# Mutations in a minibinder against 3-oxoacyl-[acyl-carrier-protein] reductase

The binder covered a surface of helices and loops on bacterial 3-oxoacyl-[acyl-carrier-protein] reductase, where hydrophobic side chains lay beside polar and basic ones. The starting design was a 68-residue, three-helix minibinder. All structures and outcomes here are model predictions, untested by experiment.

Target: MLENKVALVTGAGRGIGRQIALTLAKEGATVVVNYNGSRERAEGVVAEIENAGGKAEAYGCDVSDFEACQEMINNVINKYGHLDILVNNAGITRDGLIMKMKEEDFDAVLNTNLKGTFHTIRHSARQMLKQKSGKIINISSVSGVMGNAGQANYAASKAGVIGLTKTMARELASRGITVNAVAPGFIETEMTEVLSDSVKEHACEQIPLGRFGKAEDVAELVAFLASEKGNYITGQVLCVDGGMSI

Starting design: SEEEEEKEVEELAVKVAEVLKDSDDEDDIDEAVSEHRSILRFIGNKIAYEMNDELKEMIKEAKKKLKQ

Predicted complex (target, then binder):
């Protein structure tokens, strides 16, 4: 469904970002796997894609760095001639209760999660407008939709991503560009496997579908939104949370 | 009970440290802390609800011991 498309996925070396990269490549896209930190993890994702017959490359960039993002986007455009799919997934957490939250931790989270999303869109917009095509999918969170104790910075950043999604959808629509947010709830990870059965059971009782989601649940929606099947969906916030935020 | 909740948090810290023993990335610890506190707070674990840096420090200490 994504043959001959070029996708950039930020924070794609692990977790949800990794699964998004794998899924887009399986659908035929060439995927740029952005990372900040572990090059080894990102190259592992590239190897998984290539072993499955897909096309990918890793690209190291801290999305909080405005000029580094410009270089990354320009390099992708120069190498491939176009950029069709932008998935903004890079993010960090620096949780803390409000009385003890440090200003630098608040700023660090906003600089990566919110400004990082702004940076990639800002540097991609001219190309997508010229193409008269583009699919921008921003990974928010249920924390940005409903809030979460101890996450004033993260929730603010992910809520800000929702506002950015809506304004960019309005601004870019005349050239056939769609911009949507996907807000995951509790998703199974390597980390959730260490939770006791009691803790998992209690959490699942409070999720309407009665289970944690999988990274594939998020990635399949991203792939749908990135395809021509998503052409009439823009400016939306789509929760992949088992009903957690209703 | 608070005693059971404290034990759950302490055992969780050890298990997370085992998963992260080979990671040098501080962001991995921060993400693990965020994910686990979010789940524990969601189910009403009062010890995790009131924690700030304590889980992170427990994980760091447990990782140190694993490298010995």
């Amino acid at each position: 469904m994504l043959e001959n498309k070029v996708a950039l996925v930020t924070g794609a070396g692990r977790g949800i970002g990794r699964q998004i990269a794998l899924t887009l490549a399986k659908e035929g896209a060439t995927v740029v796997v952005n990372y900040n930190g572990s090059r080894e993890r990102a190259e592992g994702v590239v190897a998984e894609i290539e072993n499955a017959g897909g096309k990918a490359e890793a690209y190291g960039c801290d999305v909080s760095d405005f000029e580094a993002c410009q270089e990354m986007i320009n390099n992708v455009i120069n190498k491939y001639g176009h950029l069709d799919i932008l998935v903004n997934n890079a993010g960090i957490t620096r949780d803390g209760l409000i009385m003890k939250m440090k200003e630098e931790d608040f700023d660090a989270v906003l600089n990566t999660n919110l400004k990082g999303t702004f940076h990639t869109i800002r540097h991609s917009a001219r190309q997508m407008l010229k193409q008269k095509s583009g699919k921008i999918i921003n990974i928010s969170s249920v924390s940005g939709v409903m809030g979460n104790a101890g996450q004033a910075n993260y929730a603010a950043s992910k809520a800000g991503v929702i506002g950015l999604t809506k304004t960019m959808a309005r601004e870019l629509a005349s050239r056939g560009i769609t911009v949507n947010a996907v807000a995951p709830g509790f998703i199974e990870t390597e980390m959730t496997e260490v939770l006791s059965d009691s803790v998992k059971e209690h959490a699942c009782e409070q999720i309407p579908l009665g289970r944690f989601g999988k990274a594939e649940d998020v990635a399949e929606l991203v792939a749908f939104l990135a395809s021509e099947k998503g052409n009439y969906i823009t400016g939306q916030v789509l929760c992949v949370d088992g009903g957690m935020s209703i | 009970s608070e005693e059971e909740e404290e034990k759950e948090v302490e055992e969780l810290a050890v298990k997370v440290a085992e998963v992260l023993k080979d990671s040098d990335d501080e962001d991995d610890i921060d993400e693990a802390v965020s994910e686990h506190r979010s789940i524990l707070r969601f189910i009403g674990n009062k010890i995790a609800y009131e924690m700030n840096d304590e889980l992170k420090e427990m994980i760091k200490e447990a990782k140190k011991k694993l490298k010995q």

Each mutant was made from, and compared with, the template, meaning the best design so far. Mutated residues belong to the binder, and their contact partners to the target.

## E31L/S34P/H36F/I39M

In helix 2, E31 formed a salt bridge with target R14, and S34 hydrogen-bonded to D95 and Q151. H36 touched M191 and L195, while I39 packed against F186, L195 and F212. Predicted affinity decreased, and no reliable binding mode emerged. Lost polar bonds or a proline-distorted helix could have been responsible.

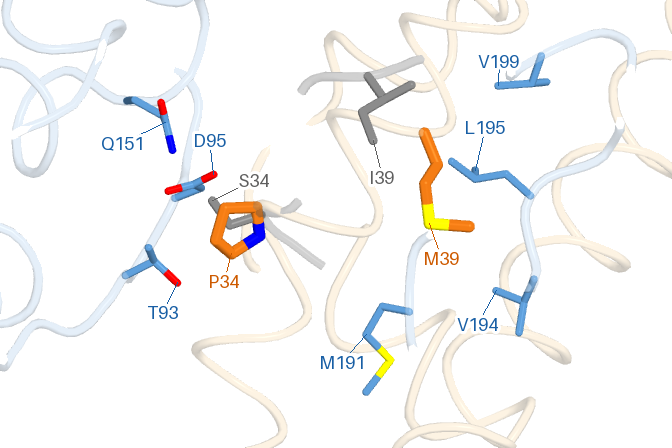
I39M and S34P are overlaid on the template's pose near target D95, Q151 and L195, with old side chains gray, new ones orange and target residues blue. Dashes in these pictures mark polar contacts in a single prediction; only those that persist from model to model count as bonds in the text.

## K15E/D28K/R41L/E50Q

K15 lay against target V194, D28 paired with target R14 and R41, the binder's own R41 bonded to the A149 backbone, and E50 grazed L97. The mutant was inferior by the score and could not be placed confidently. Lysine at 28 may have been repelled by the target arginines.

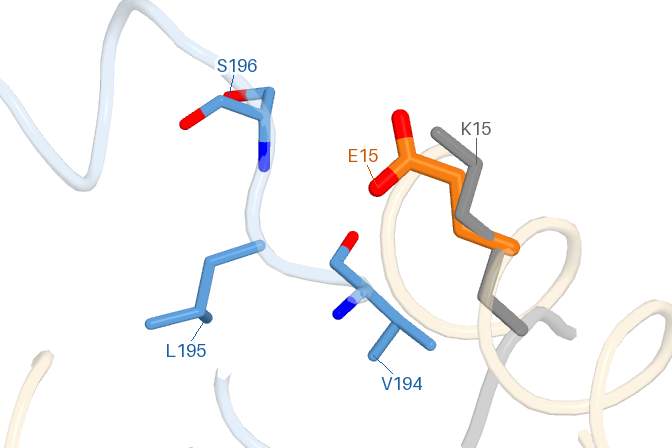
K15E is shown with target V194, L195 and S196.

## E31D/S38Q/K60R

E31 paired with target R14, S38 hydrogen-bonded to N148, and K60 in helix 3 had no steady partner. The combination was predicted to be damaging, leaving the pose uncertain. Glutamine may have been too long for the serine's site.

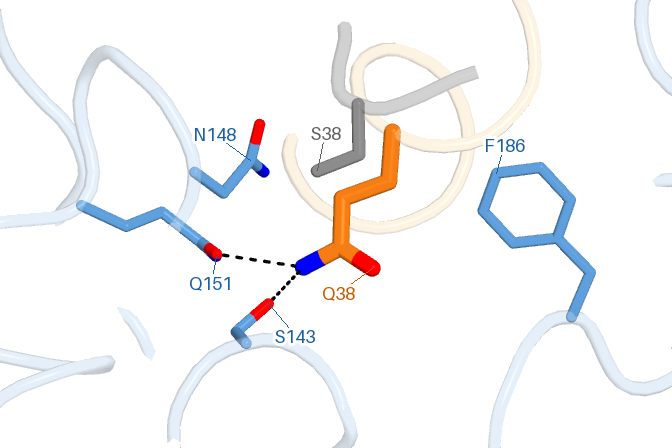
S38Q is shown with target S143, N148, Q151 and F186.

## D30Y/E31D/E35L/I47L

D30 and E31 formed salt bridges with target R94 and R14, respectively. E35 hydrogen-bonded to T189, and I47 had no steady contact. The modelled interface improved, and this mutant became the template.

Y30 gave up the salt bridge but still packed against R94 and bonded to T93 through its backbone. D31 kept R14 and added a hydrogen bond to T93, L35 settled against M191 and T192, and L47 remained unengaged. Burying leucine instead of a charge plausibly helped, although no mutation was isolated. The presence of E31D here suggested that it alone did not explain the previous decline.

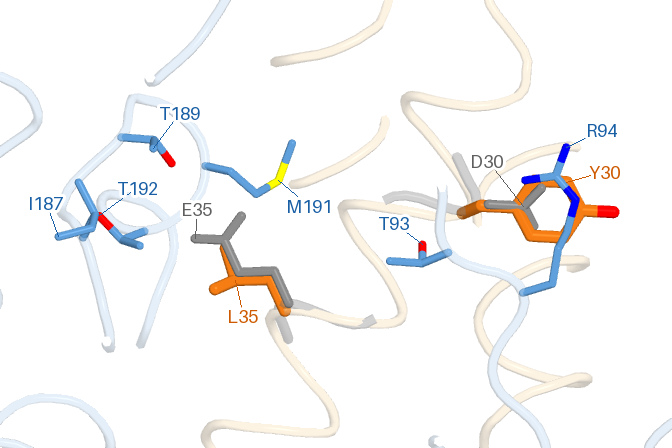
E35L and D30Y are shown with target T93, R94, T189, M191 and T192.

## L20N/D28N/R41N

L20 in helix 1 rested on target M191, D28 paired with target R14 and R41, and binder R41 lay against A149. Predicted affinity decreased sharply, with no dependable pose. Removing both a hydrophobic contact and a complementary charge was a likely cause.

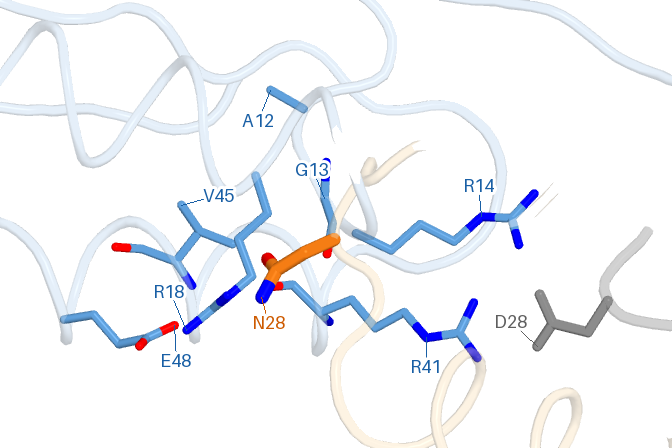
D28N is overlaid on the template's pose near target R14, R18 and R41.

## L12F/I39A/D53V

L12 brushed target V194, I39 packed against F186, L195 and F212, and D53 lacked a steady partner. The modelled interface deteriorated severely. F12 gained packing on V194 and L195, but A39 only skimmed its neighbors, and binder H36 lost its packing on M191 and L195. Alanine probably left a hydrophobic pocket underfilled.

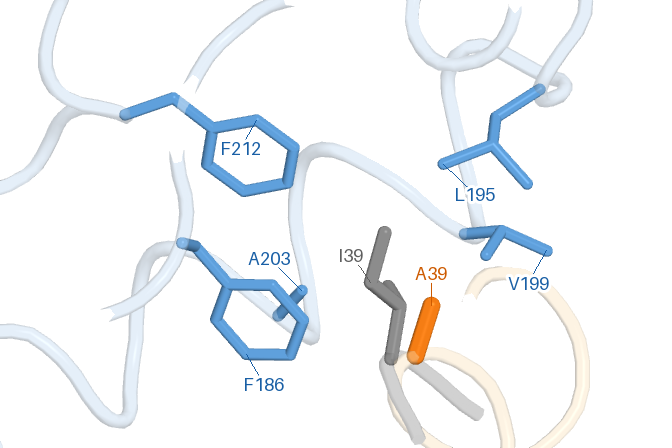
I39A is shown with target F186, L195, V199, A203 and F212.

## S38N/I43V/Y49V

S38 bonded to target N148, I43 packed against V199, H202 and A203, and Y49 lightly touched L97 and A149. These mutations were predicted to be highly damaging, and the binder's position was unresolved. Crowding at 38 or reduced packing at 43 could have contributed.

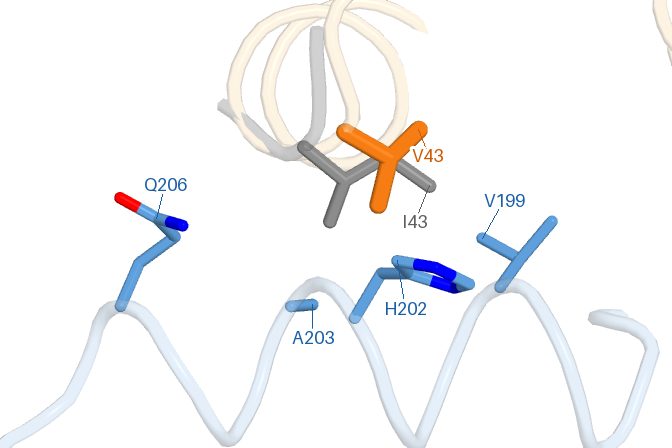
I43V is shown with target V199, H202, A203 and Q206.

## S34G/R41Y/F42E

S34 bonded to target D95 and Q151, and binder R41 touched A149. F42 sat among F186, A203, Q206, I207 and M244. By the score, the mutant was far inferior, and it lacked a credible pose. Glutamate presumably suited the largely nonpolar pocket poorly, while glycine removed a hydroxyl and may have weakened the helix.

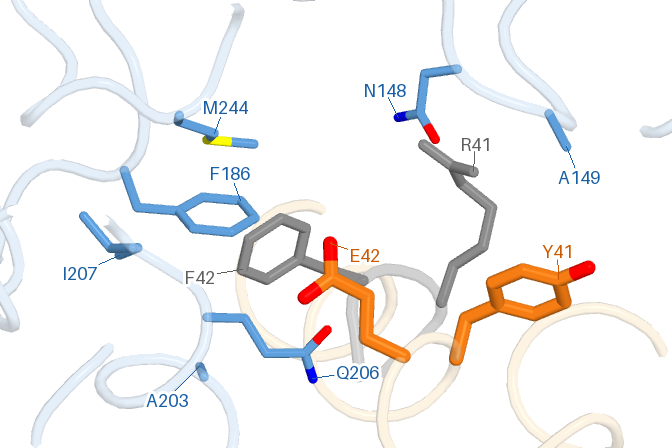
F42E and R41Y are overlaid on the template's pose near target A149, F186, I207 and M244.

## V19A/D25E/S34Q/F42R

V19 packed against target E190 and M191, and D25, in a loop, grazed target R41. S34 bonded to D95 and Q151, and F42 occupied the pocket by F186. A large decrease in predicted affinity followed, without a trustworthy complex. That pocket may have disfavored either charge, though S34 had again changed alongside F42.

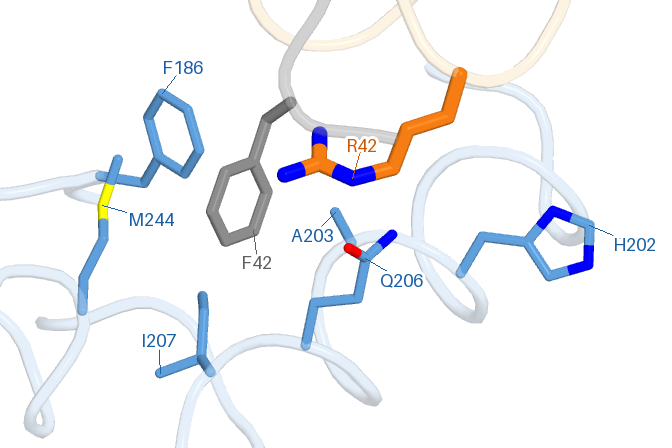
F42R is overlaid on the template's pose near target F186, Q206, I207 and M244.

## V9I/R37V/L40Y

V9 had no steady contact, R37 formed a salt bridge with target D95, and L40 packed against V199. The combination was predicted to be advantageous and was carried forward as the template. Y40 still lay against V199, while neither I9 nor V37 engaged the target. The salt bridge therefore appeared dispensable, but the contacts did not explain the gain.

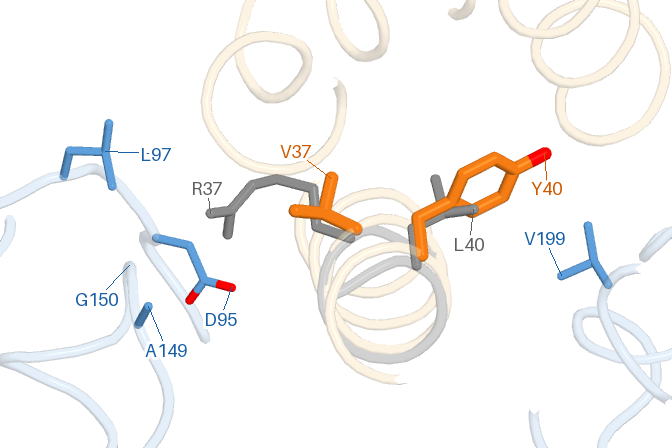
R37V and L40Y are shown with target D95, L97 and V199.

## K15R/D27E/D28S/D31S

K15 touched target V194, and the three aspartates paired with target arginines: D27 with R94, D28 with R14 and R41, and D31 with R14. The modelled interface deteriorated.

R15 added a hydrogen bond to the V194 backbone, E27 retained R94, and binder D25 picked up target R41. However, S28 only hydrogen-bonded to R14, and S31 scarcely reached R14 or T93. The lost salt bridges probably outweighed the additions.

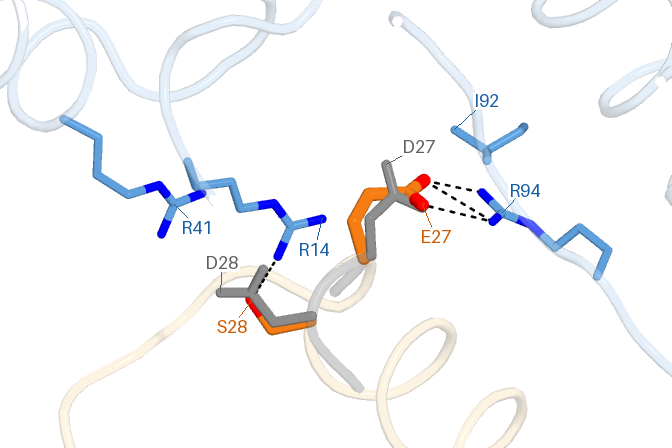
D27E and D28S are shown with target R14, R41, I92 and R94.

## D27E/S34E/S38A/I43P

D27 paired with target R94, S34 bonded to D95 and Q151, S38 bonded to N148, and I43 lay against V199, H202 and A203. Predicted affinity decreased steeply, and no convincing pose was found. Proline may have disrupted helix 2, and glutamate at 34 may have repelled D95.

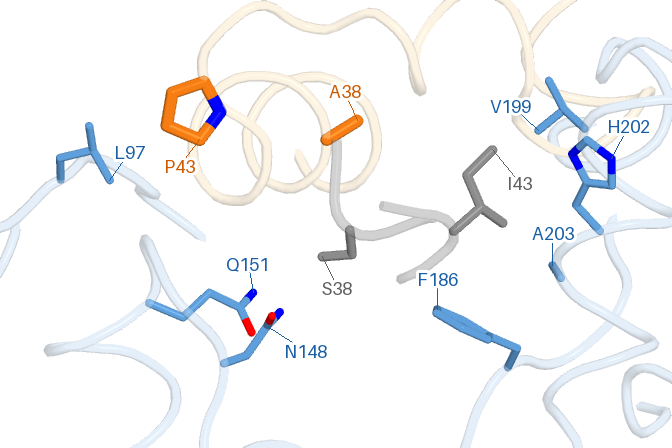
I43P and S38A are overlaid on the template's pose near target N148, V199, H202 and A203.

## L20F/I39L/Y40I

L20 contacted target M191, I39 the F186/L195/F212 pocket, and Y40 V199. The mutant proved far inferior by the score, with its placement in doubt. All the replacements were hydrophobic, which suggested that side-chain shape also mattered.

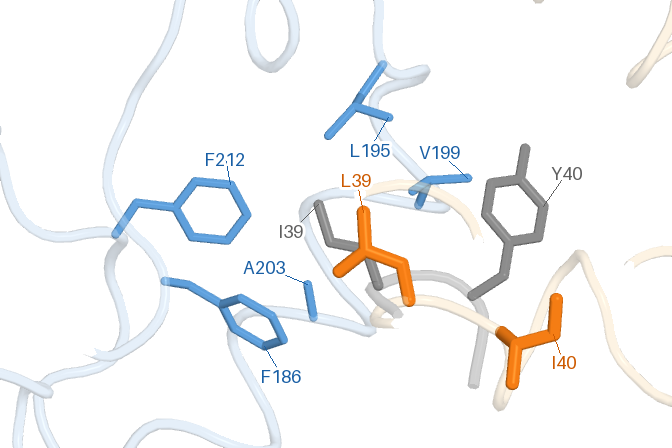
I39L and Y40I are shown with target F186, L195, V199 and F212.

## E6I/R41H/F42Y/Y49V

E6 had no steady partner, binder R41 bonded to target N148 and the A149 backbone, F42 filled the pocket by F186, and Y49 brushed L97. The mutations were predicted to be tolerated, with essentially no net change, and the template was retained.

Y42 preserved the ring's packing and added a hydrogen bond to the Q206 backbone. H41 lost the arginine's hydrogen bonds but still touched A149, V49 packed against L97 and A149, and I6 stayed unengaged. Gains and losses may have cancelled.

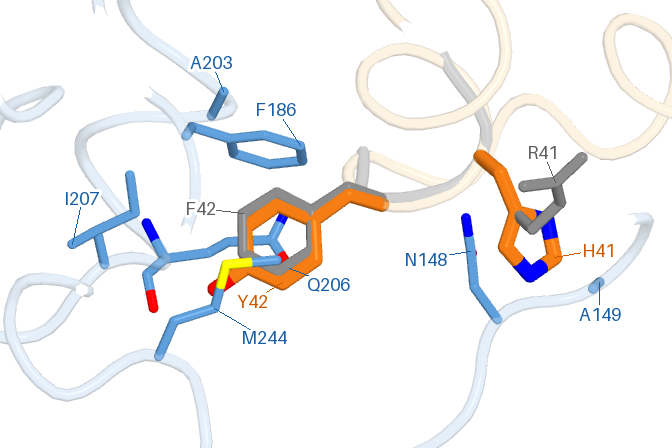
F42Y and R41H are shown with target N148, A149, F186 and Q206.

## S23D/D25E/S38A/F42V

Loop residues S23 and D25 grazed target R41, S38 bonded to N148, and F42 filled its pocket. The modelled interface deteriorated greatly, and the pose shifted. D23 gained a salt bridge with target R41, but E25 made only glancing contacts and A38 touched F186 instead of bonding to N148. V42 packed only against F186 and Q206, and was probably too small to replace the ring.

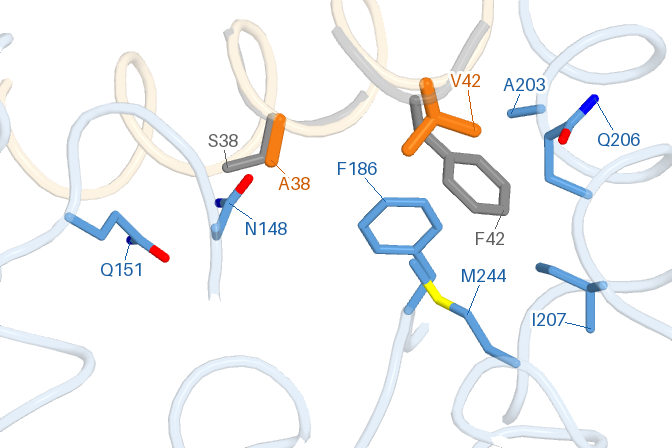
F42V and S38A are shown with target N148, F186, Q206, I207 and M244.

## What the predictions favored

The best design combined D30Y/E31D/E35L/I47L with V9I/R37V/L40Y. It was far superior to the start by the score, and its interface was modelled with confidence.

Final design: SEEEEEKEIEELAVKVAEVLKDSDDEDDIYDAVSLHVSIYRFIGNKLAYEMNDELKEMIKEAKKKLKQ

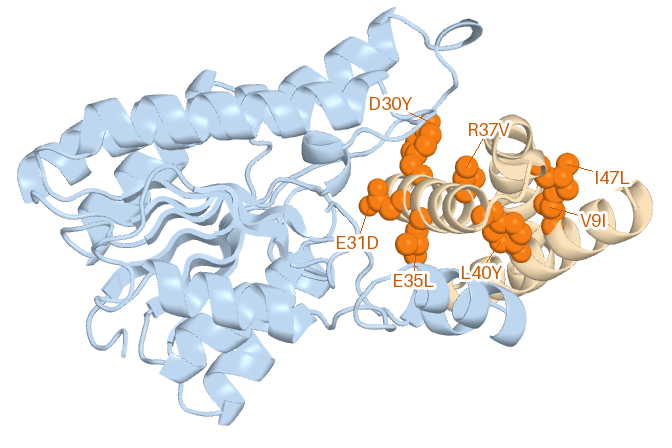
The final complex is shown with the target pale blue, the binder pale orange and side chains differing from the start as orange spheres.

Because mutations came in groups, the preferences at single positions remained inferences. Helix 2 carried most of the interface. The predictions favored an aromatic ring at binder position 42, against target F186, I207 and M244, and isoleucines at 39 and 43, against the F186/L195/F212 pocket and V199/H202/A203. Leucines at 20 and 35 covered target M191, and tyrosines at 30 and 40 lay against R94 and V199.

On the polar side, the predictions favored acidic residues at 27, 28 and 31, facing target R94, R41 and R14, and small hydrogen-bonding serines at 34 and 38, facing D95/Q151 and N148. They argued against charged or small residues at 42, shrinking or reshaping 39 and 43, replacing either serine, removing or reversing the charges facing R14, and placing proline in helix 2.